Substitutions in an antibody Fv against a bacterial DUF2383 domain-containing protein

Target sequence: MEPLTKDLLAAAERQWEAHGSDSYNLTLQVEAARMEKVVYDMVVRSGKIAAMKRNGQDIPPEHAEDYSISGLFHLLRQELRLMEKGADGTPDALAEVFARFDPQTGRLDRYRRTTIKNRFLRLQVLKYEVGATASND

Starting Fv: VH: QVQLKESGPGLVAPSQSLSITCTVSGFSLTYYSVNWVRQPPGKGLEWLGMIGRNGYTDYNSALKSRLSISKDNSKSQVFLKMNSLHTDDTARYYCARLLDLEKQYWGQGTTLTVSS VL: DIQMTQSPASLSASVGETVTITCRASGNINKKLAWYQQKQGKSPQLLVYYADSLADGVPSRFSGSGSGTQYSLKINSLQPEDFGSYYCQHLYDTPFTFGGGTKLEIK

The predicted pose of the binder on its target:
């Protein structure tokens, strides 16, 4: 993994816009402070989450964060913004953040925020499958 | 290659001030924090303080009134300043990248002797 | 501030013996604990991170364990190169305090 920067994120997002898919299935593992580890399964069609499971249980997509690939880019932009604005004496001021993006599509593969007071965040794509119209341009 | 290297005056008189420079290479201070640690001769390791990516600093509570950590991101340098030196401040001083536990990097250290 | 109590302060053992060094934290550090080996005149070298994960290149005779406030470093089948000082450090919250150290000497 490399340090996440604005340039790395922008380059990955350009790659996704050029080589990504609007329709795919995604399995994402989320680990965070004060939460049990959660695995989300998502069906994304036409850029929108059409169905979602949380630890194998169906949930309405609006009951969770937008963990689509586009949603993950937005989340990572917010992470960088918060660290630039972190106030003295907050965990954000000491945070170090890392990501790996898929070199073929630009999608997030994994993200890790390390900081103090057990305020970590880890995101890991466990599975990514292009949808029923499997042609990628 | 990630490297950290300390440089300092070697010998300083009591009551004077110390300034030690940590020069880093292979990574950017805009994305990583740097820690200072010291070790008196024949004694254990003591954490002194750190500076975060945005310039936030935190210090060892017992030494806070005498310590100042700053950096210059463009020069890849971190500075440790300590005022009102005592002979007890005689130690080897290290800078280190510690927060990412899996990948830690330590400088070789530089020795400070506080003596008349 | 979280304090680290390391024991024993010194330890004599023979080559081939198994030794255990312990650290107790004054508060829960959530396995944010590192173990270091330090040879005389050298910088500390990371042995174990996250309480129980071996750093790259560290021999498998070293192992870490623990959670909450209680942590241990075990060295199986002690080798001549294992002499030196050992330190624990928590990286849970600042200040990132060290244990007092353990000097490991050959009999």
């Amino acid at each position: 993994m490399e340090p996440l920067t604005k340039d790395l994120l922008a380059a990955a997002e350009r790659q996704w816009e050029a080589h990504g898919s609007d329709s795919y299935n995604l399995t994402l593992q989320v680990e965070a402070a004060r939460m049990e580890k959660v695995v989300y399964d998502m069906v994304v069609r036409s850029g929108k989450i059409a169905a979602m499971k949380r630890n194998g249980q169906d949930i309405p997509p609006e009951h969770a964060e937008d963990y689509s690939i586009s949603g993950l880019f937005h989340l990572l932009r917010q992470e960088l913004r918060l660290m630039e604005k972190g106030a003295d004496g907050t965990p954000d001021a000491l945070a170090e953040v890392f990501a790996r993006f898929d070199p073929q599509t630009g999608r997030l593969d994994r993200y890790r925020r390390t900081t103090i007071k057990n305020r970590f965040l880890r995101l890991q794509v466990l599975k990514y499958e292009v949808g029923a119209t499997a042609s990628n341009d | 290659q990630v490297q950290l290297k300390e440089s300092g005056p070697g010998l300083v008189a009591p009551s004077q001030s110390l300034s030690i420079t940590c020069t880093v290479s292979g990574f950017s201070l805009t994305y990583y924090s740097v820690n200072w640690v010291r070790q008196p001769p024949g004694k254990g390791l003591e954490w002194l303080g750190m500076i975060g990516r945005n310039g936030y600093t935190d210090y060892n509570s017992a030494l806070k009134s005498r310590l100042s950590i700053s950096k210059d991101n463009s020069k890849s340098q971190v500075f440790l300043k300590m005022n009102s030196l005592h002979t007890d401040d005689t130690a080897r001083y290290y800078c280190a990248r510690l927060l990412d536990l899996e990948k830690q990097y330590w400088g070789q250290g530089t020795t400070l002797t506080v003596s008349s | 501030d979280i304090q680290m109590t390391q024991s024993p302060a010194s330890l004599s053992a023979s080559v081939g013996e198994t030794v255990t060094i312990t650290c107790r934290a004054s508060g829960n550090i959530n396995k944010k604990l590192a173990w270091y080996q330090q040879k005389q005149g050298k910088s500390p070298q990371l042995l174990v991170y996250y309480a129980d994960s071996l750093a790259d290149g560290v021999p498998s005779r070293f192992s870490g364990s623990g959670s909450g406030t209680q942590y241990s470093l075990k060295i199986n089948s002690l080798q001549p190169e294992d002499f030196g000082s050992y330190y624990c450090q928590h990286l849970y919250d600042t200040p990132f305090t060290f244990g007092g150290g353990t000097k490991l000497e050959i009999k």

The site spans target strand residues Glu96, Phe98, Arg112 and Thr114, helical Met83 and Leu94, and loops around Pro3, Asp88 and Lys117. Antibody residues are marked HC (heavy chain) or LC (light chain); unmarked residues are the target's. Numbering is sequential along each chain. All structures and binding outcomes are computed, not measured. Each candidate is compared with the baseline, the best design so far.

1. Problem: Can LC D93W be regarded as beneficial for predicted binding? Solution: No, it is strongly detrimental. LC Asp93 in CDR-L3 rests against Lys117, whereas the tryptophan variant cannot be placed reliably. A bulky, neutral ring may suit this lysine poorly.

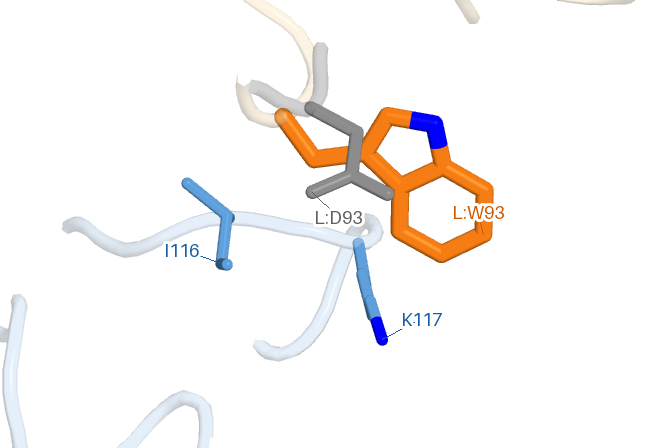
LC D93W on the baseline pose near Ile116 and Lys117, with the old side chain gray, the new orange and target residues blue. These views use one predicted model apiece and draw its polar contacts as dashes; the text goes by what most predictions agree on, which may be fewer bonds.

2. Problem: True or false: HC Y32D would cost some predicted binding. Solution: True, much is lost. HC Tyr32 in CDR-H1 lies against Pro3 and Phe98. With aspartate the pose is uncertain; a short acid is probably a poor match for these nonpolar rings.

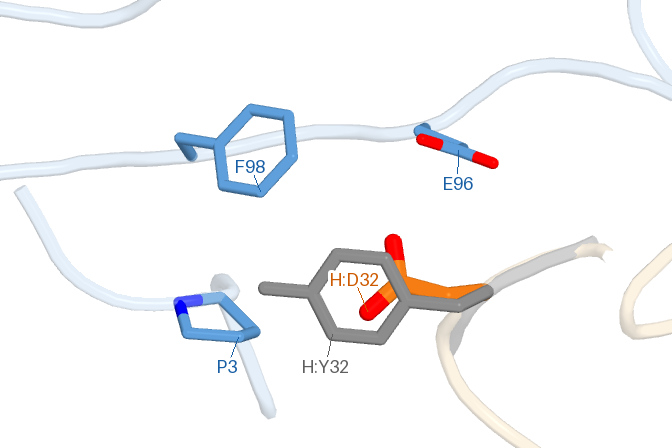
HC Y32D on the baseline pose near Pro3, Glu96 and Phe98.

3. Problem: Should I expect HC R53T to boost binding? Solution: No, expect a decline. HC Arg53 in CDR-H2 only grazes Met83, Ala95 and Val97, yet threonine leaves no dependable pose. Those light contacts hardly explain the loss, though reach or charge may matter.

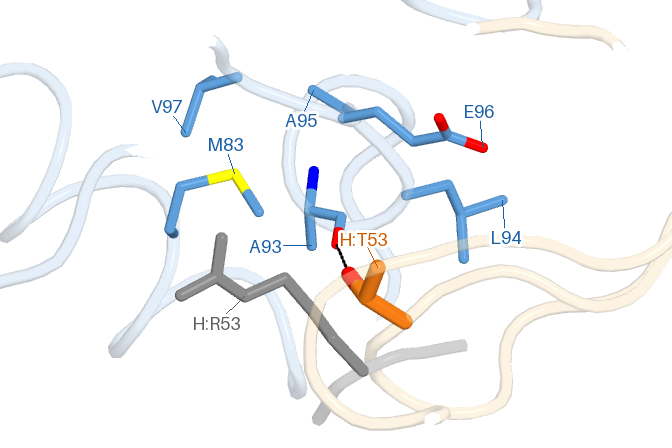
HC R53T near Met83 and the stretch from Ala93 to Val97.

4. Problem: Does HC R53H give the target a stronger predicted partner than the baseline? Solution: No, a far weaker one, of uncertain placement. Histidine is shorter than arginine and mostly neutral, so it may be unable to stand in beside Met83 and Ala95.

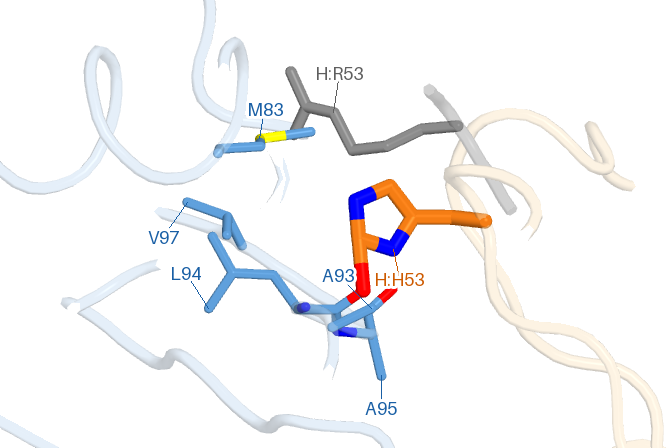
HC R53H near Met83, Ala93, Leu94, Ala95 and Val97.

5. Problem: Characterise the predicted outcome of HC R53F + L99V + Q104M. Solution: Greatly impaired binding, with no reliable pose. HC Arg53 again loses its charge. In CDR-H3, HC Leu99, which touches Glu96 and Thr114, is shortened, while HC Gln104 has no steady contact to lose. No single substitution can be blamed.

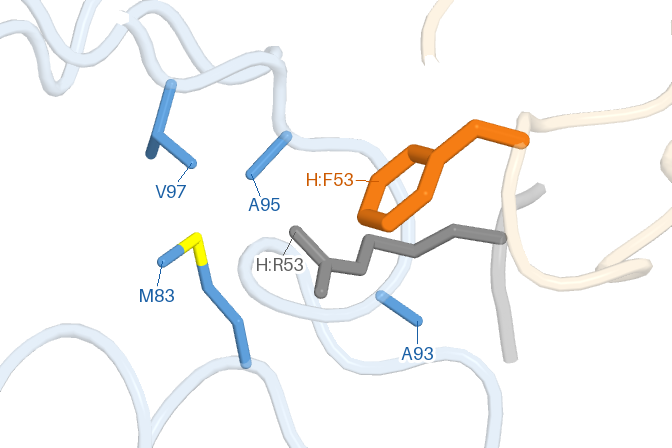
HC R53F near Met83, Ala93, Ala95 and Val97.

6. Problem: Is HC D100A a stronger or weaker predicted binder than the baseline? Solution: Weaker, and its placement is doubtful. HC Asp100 in CDR-H3 touches Phe98 and forms a salt bridge with Arg112. Alanine cannot pair with that charge, a likely cause of the decline.

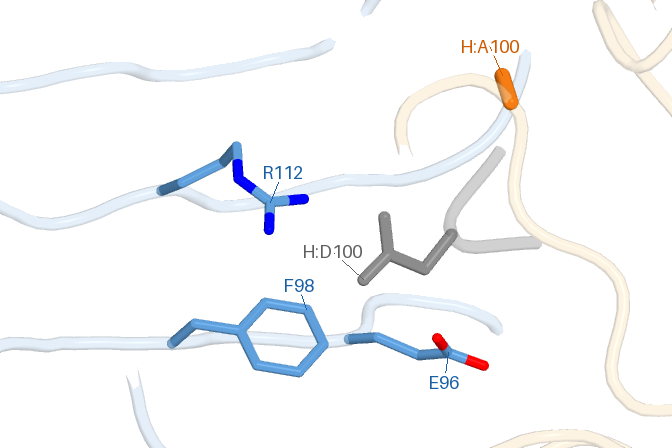
HC D100A on the baseline pose near Glu96, Phe98 and Arg112.

7. Problem: Can HC D100F + LC Y92H + LC D93E be regarded as beneficial in the model? Solution: No, the combination is strongly detrimental and yields no trustworthy pose. It removes the acid facing Arg112 and alters two CDR-L3 residues touching Lys117, including LC Tyr92, which also meets Asn118. Their effects cannot be separated.

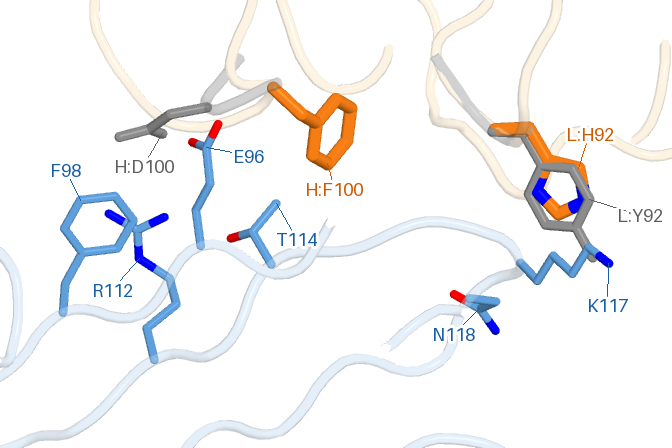
HC D100F and LC Y92H on the baseline pose near Phe98, Arg112, Lys117 and Asn118.

8. Problem: True or false: HC Y32W + HC N54S + LC N30L would cost some predicted binding. Solution: True, the loss is large and the pose unresolved. In the baseline, HC Tyr32 meets Pro3 and Phe98, HC Asn54 (CDR-H2) hydrogen-bonds to the Met83 backbone, and LC Asn30 (CDR-L1) touches Asn118. Disturbing any of these could contribute.

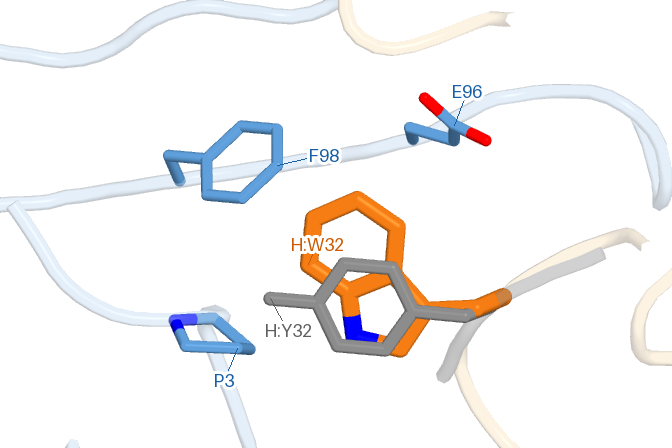
HC Y32W near Pro3, Glu96 and Phe98.

9. Problem: Should I expect LC Y92F to boost binding? Solution: No, expect little change. Phenylalanine keeps the packing against Lys117 and Asn118 and the backbone-to-backbone hydrogen bond with Lys117, so the hydroxyl appears dispensable. HC Asn54 gains a bond to the Gly86 backbone without evident benefit. The starting design remains the baseline.

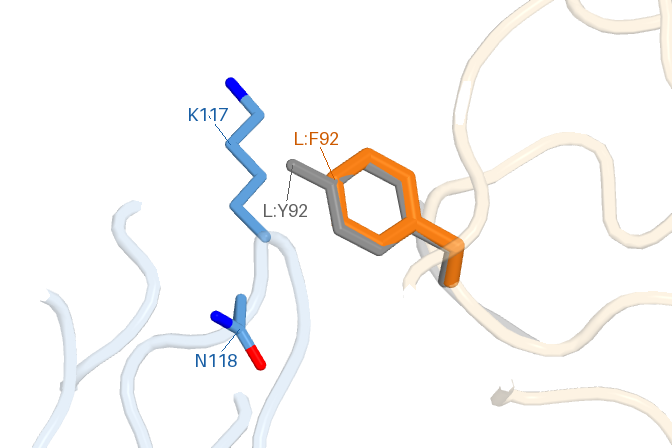
LC Y92F near Lys117 and Asn118.

10. Problem: Does HC Q104V give the target a stronger predicted partner? Solution: Yes, a far stronger one, and it becomes the baseline. Neither side chain steadily touches the target. Elsewhere, HC Arg53 settles against Met83, HC Asp100 against Thr114 and HC Glu102 against Arg112, while HC Met50 leaves Leu94 and HC Tyr56 leaves Ala93. Valine may act indirectly by shaping CDR-H3.

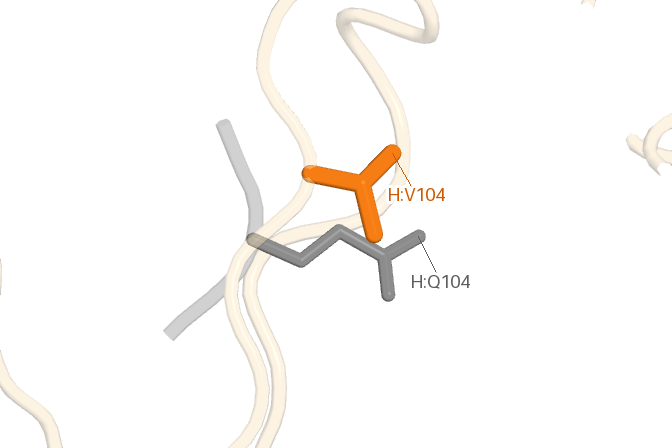
HC Q104V, with no target residue close enough to draw.

11. Problem: Characterise the predicted outcome of HC L101K. Solution: Greatly impaired binding. This CDR-H3 position makes no steady contact before or after, but the pose shifts, separating HC Arg53 from Met83, HC Leu99 from Thr115 and HC Asp100 from Thr114. Added positive charge may be unwelcome near the target's arginines.

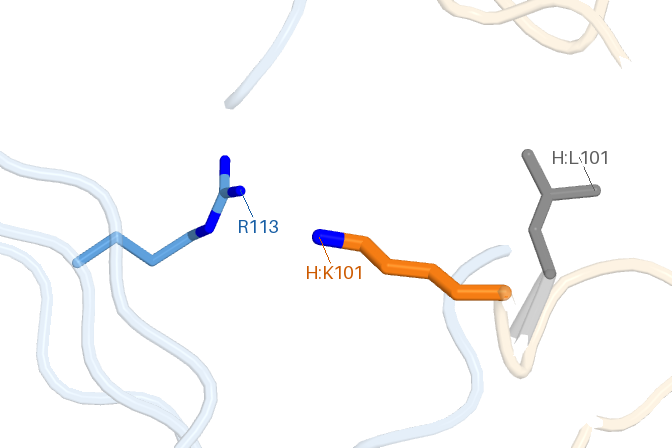
HC L101K near Arg113, with the baseline laid onto the candidate's pose.

12. Problem: Is LC F96L a stronger or weaker predicted binder? Solution: Much weaker. LC Phe96 in CDR-L3 presses against Ile116, which the smaller leucine apparently cannot reach steadily. Contacts with Thr114 and Arg112 and a hydrogen bond to Asn118 also lapse, although HC Met50 regains Leu94 and HC Tyr56 regains Ala93.

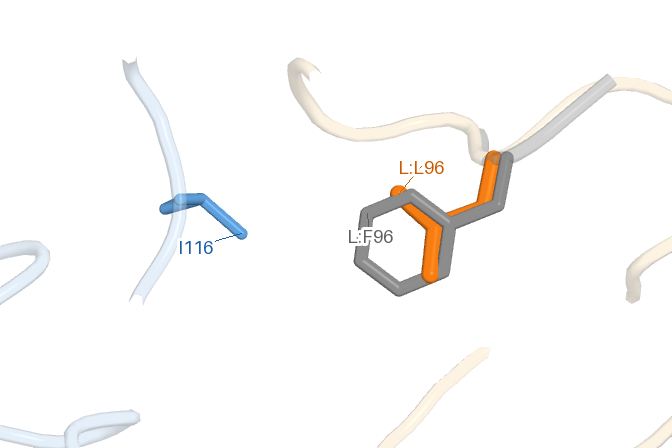
LC F96L near Ile116.

13. Problem: Can LC D93I be regarded as beneficial for predicted binding? Solution: No, it is strongly detrimental, and the pose is uncertain. Like tryptophan, isoleucine replaces the acid beside Lys117 with a hydrophobic group, suggesting that this spot prefers a small, polar or negative residue.

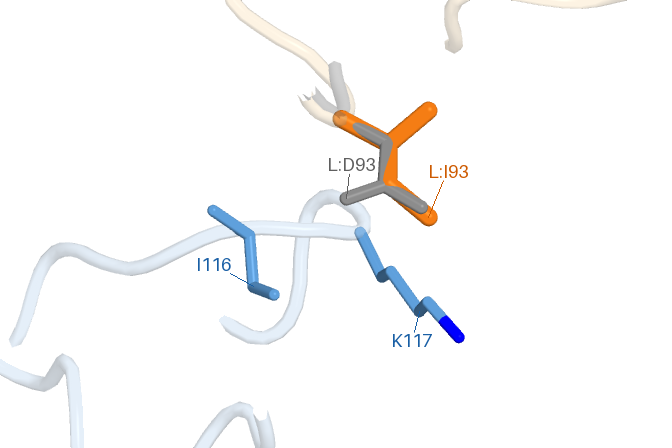
LC D93I on the baseline pose near Ile116 and Lys117.

14. Problem: True or false: HC R53K + D58S + L101S would cost some predicted binding. Solution: False; binding improves, and all three substitutions enter the baseline. HC Arg53 by now touches Met83 and hydrogen-bonds to the backbones of Met83, Asp92, Ala93 and Ala95. Lysine, also long and positive, keeps only the last two bonds. HC positions 58 (CDR-H2) and 101 have no steady contacts either way. The contacts do not explain the gain, and the credit cannot be divided.

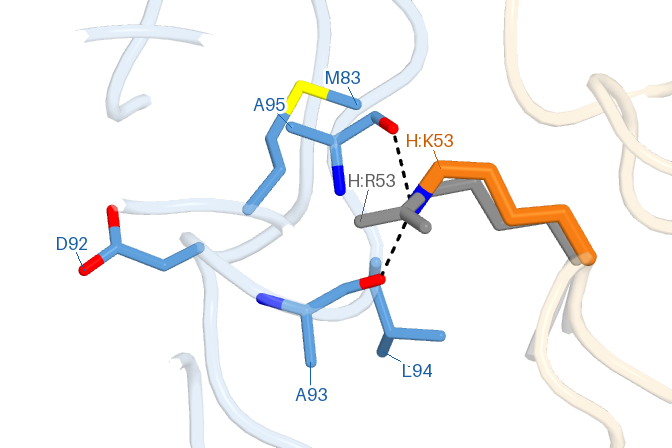
HC R53K near Met83 and the stretch from Asp92 to Ala95.

15. Problem: Should I expect LC K32Q to boost binding? Solution: Yes, a boost is predicted, and the substitution joins the baseline. LC Lys32 in CDR-L1 merely rests against Asn118, whereas glutamine hydrogen-bonds to the backbones of Thr115 and Asn118. Its amide, able to donate and accept, probably suits this loop better, even though LC Asp93 loses touch with Lys117.

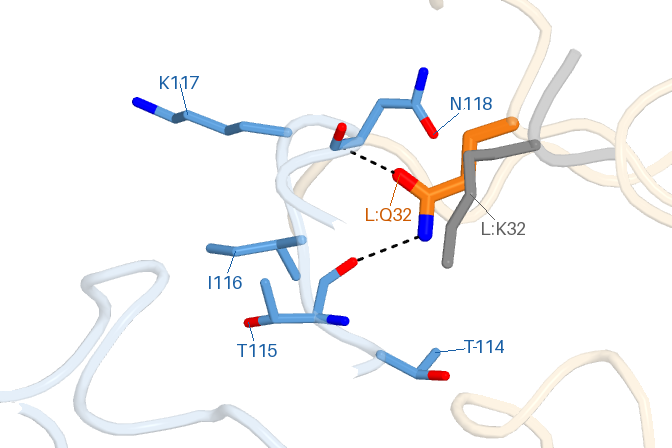
LC K32Q near the stretch from Thr114 to Asn118.

16. Problem: Does HC Y56E give the target a stronger predicted partner? Solution: No, a roughly equivalent one, so the baseline stands. HC Tyr56 in CDR-H2 covers Asp88, Gly89 and Leu94. Glutamate keeps Asp88 and Leu94 but brings like charges together. Meanwhile LC Tyr50 trades packing against Phe120 for a hydrogen bond to Thr114. These changes may offset one another.

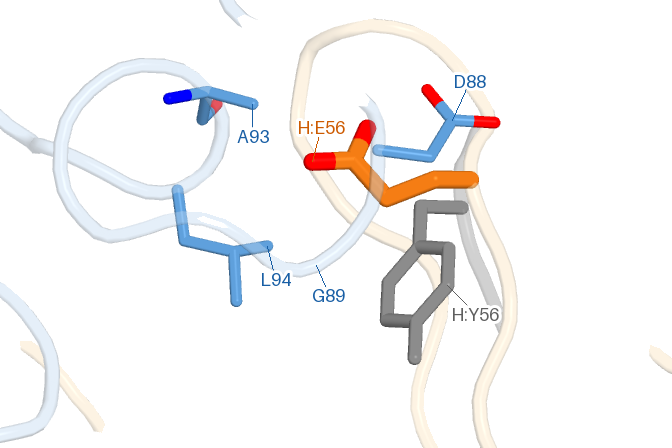
HC Y56E near Asp88, Gly89, Ala93 and Leu94.

17. Problem: Characterise the predicted outcome of HC Y31T. Solution: Impaired binding, so tyrosine stays. HC Tyr31 in CDR-H1 spans Pro3 and Thr5, while threonine touches only Pro3. The smaller contact surface is the likely cost.

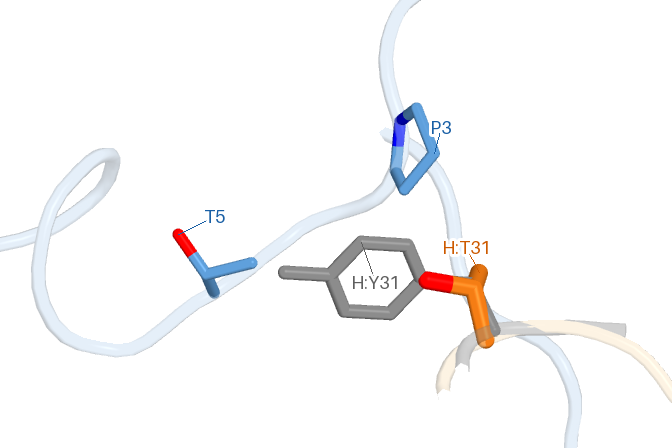
HC Y31T near Pro3 and Thr5.

The best design is candidate 15, carrying HC R53K + D58S + L101S + Q104V and LC K32Q. It is predicted to bind far better than the start, with a confidently modelled interface.

Final Fv: VH: QVQLKESGPGLVAPSQSLSITCTVSGFSLTYYSVNWVRQPPGKGLEWLGMIGKNGYTSYNSALKSRLSISKDNSKSQVFLKMNSLHTDDTARYYCARLLDSEKVYWGQGTTLTVSS VL: DIQMTQSPASLSASVGETVTITCRASGNINKQLAWYQQKQGKSPQLLVYYADSLADGVPSRFSGSGSGTQYSLKINSLQPEDFGSYYCQHLYDTPFTFGGGTKLEIK

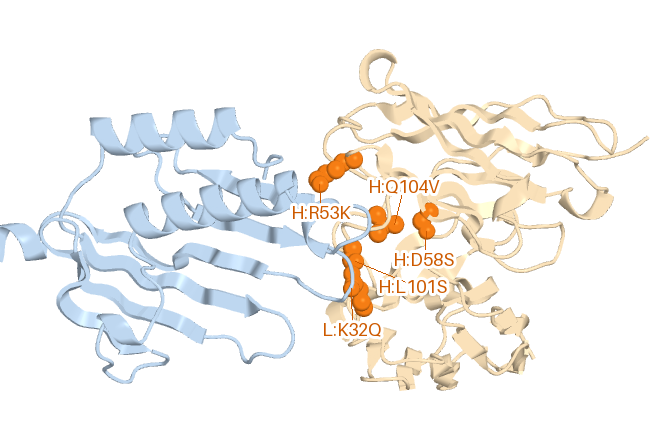
The final complex, with the target pale blue, the binder pale orange and side chains that differ from the start as orange spheres.

Against this target, the predictions favor aromatic rings at HC 31 and 32 over Pro3, Thr5 and Phe98, and at LC 96 against Ile116. They favor a long, positive side chain at HC 53 for the Ala93 and Ala95 backbone, and aspartate at HC 100 for Arg112. In the final model HC Glu102 adds salt bridges to Arg112 and Arg122, and HC Ser33 hydrogen-bonds to Glu96, though neither is varied here. The loop from Thr115 to Asn118 is best served by glutamine at LC 32, with tyrosine or phenylalanine at LC 92 and aspartate kept at LC 93. Valine at HC 104 is favored despite having no steady contact, and HC 56 tolerates tyrosine or glutamate.

The predictions argue against hydrophobic replacements at LC 93, lysine at HC 101, threonine or histidine at HC 53, removing the acid at HC 100, and replacing the rings at HC 31, HC 32 or LC 96 with smaller side chains.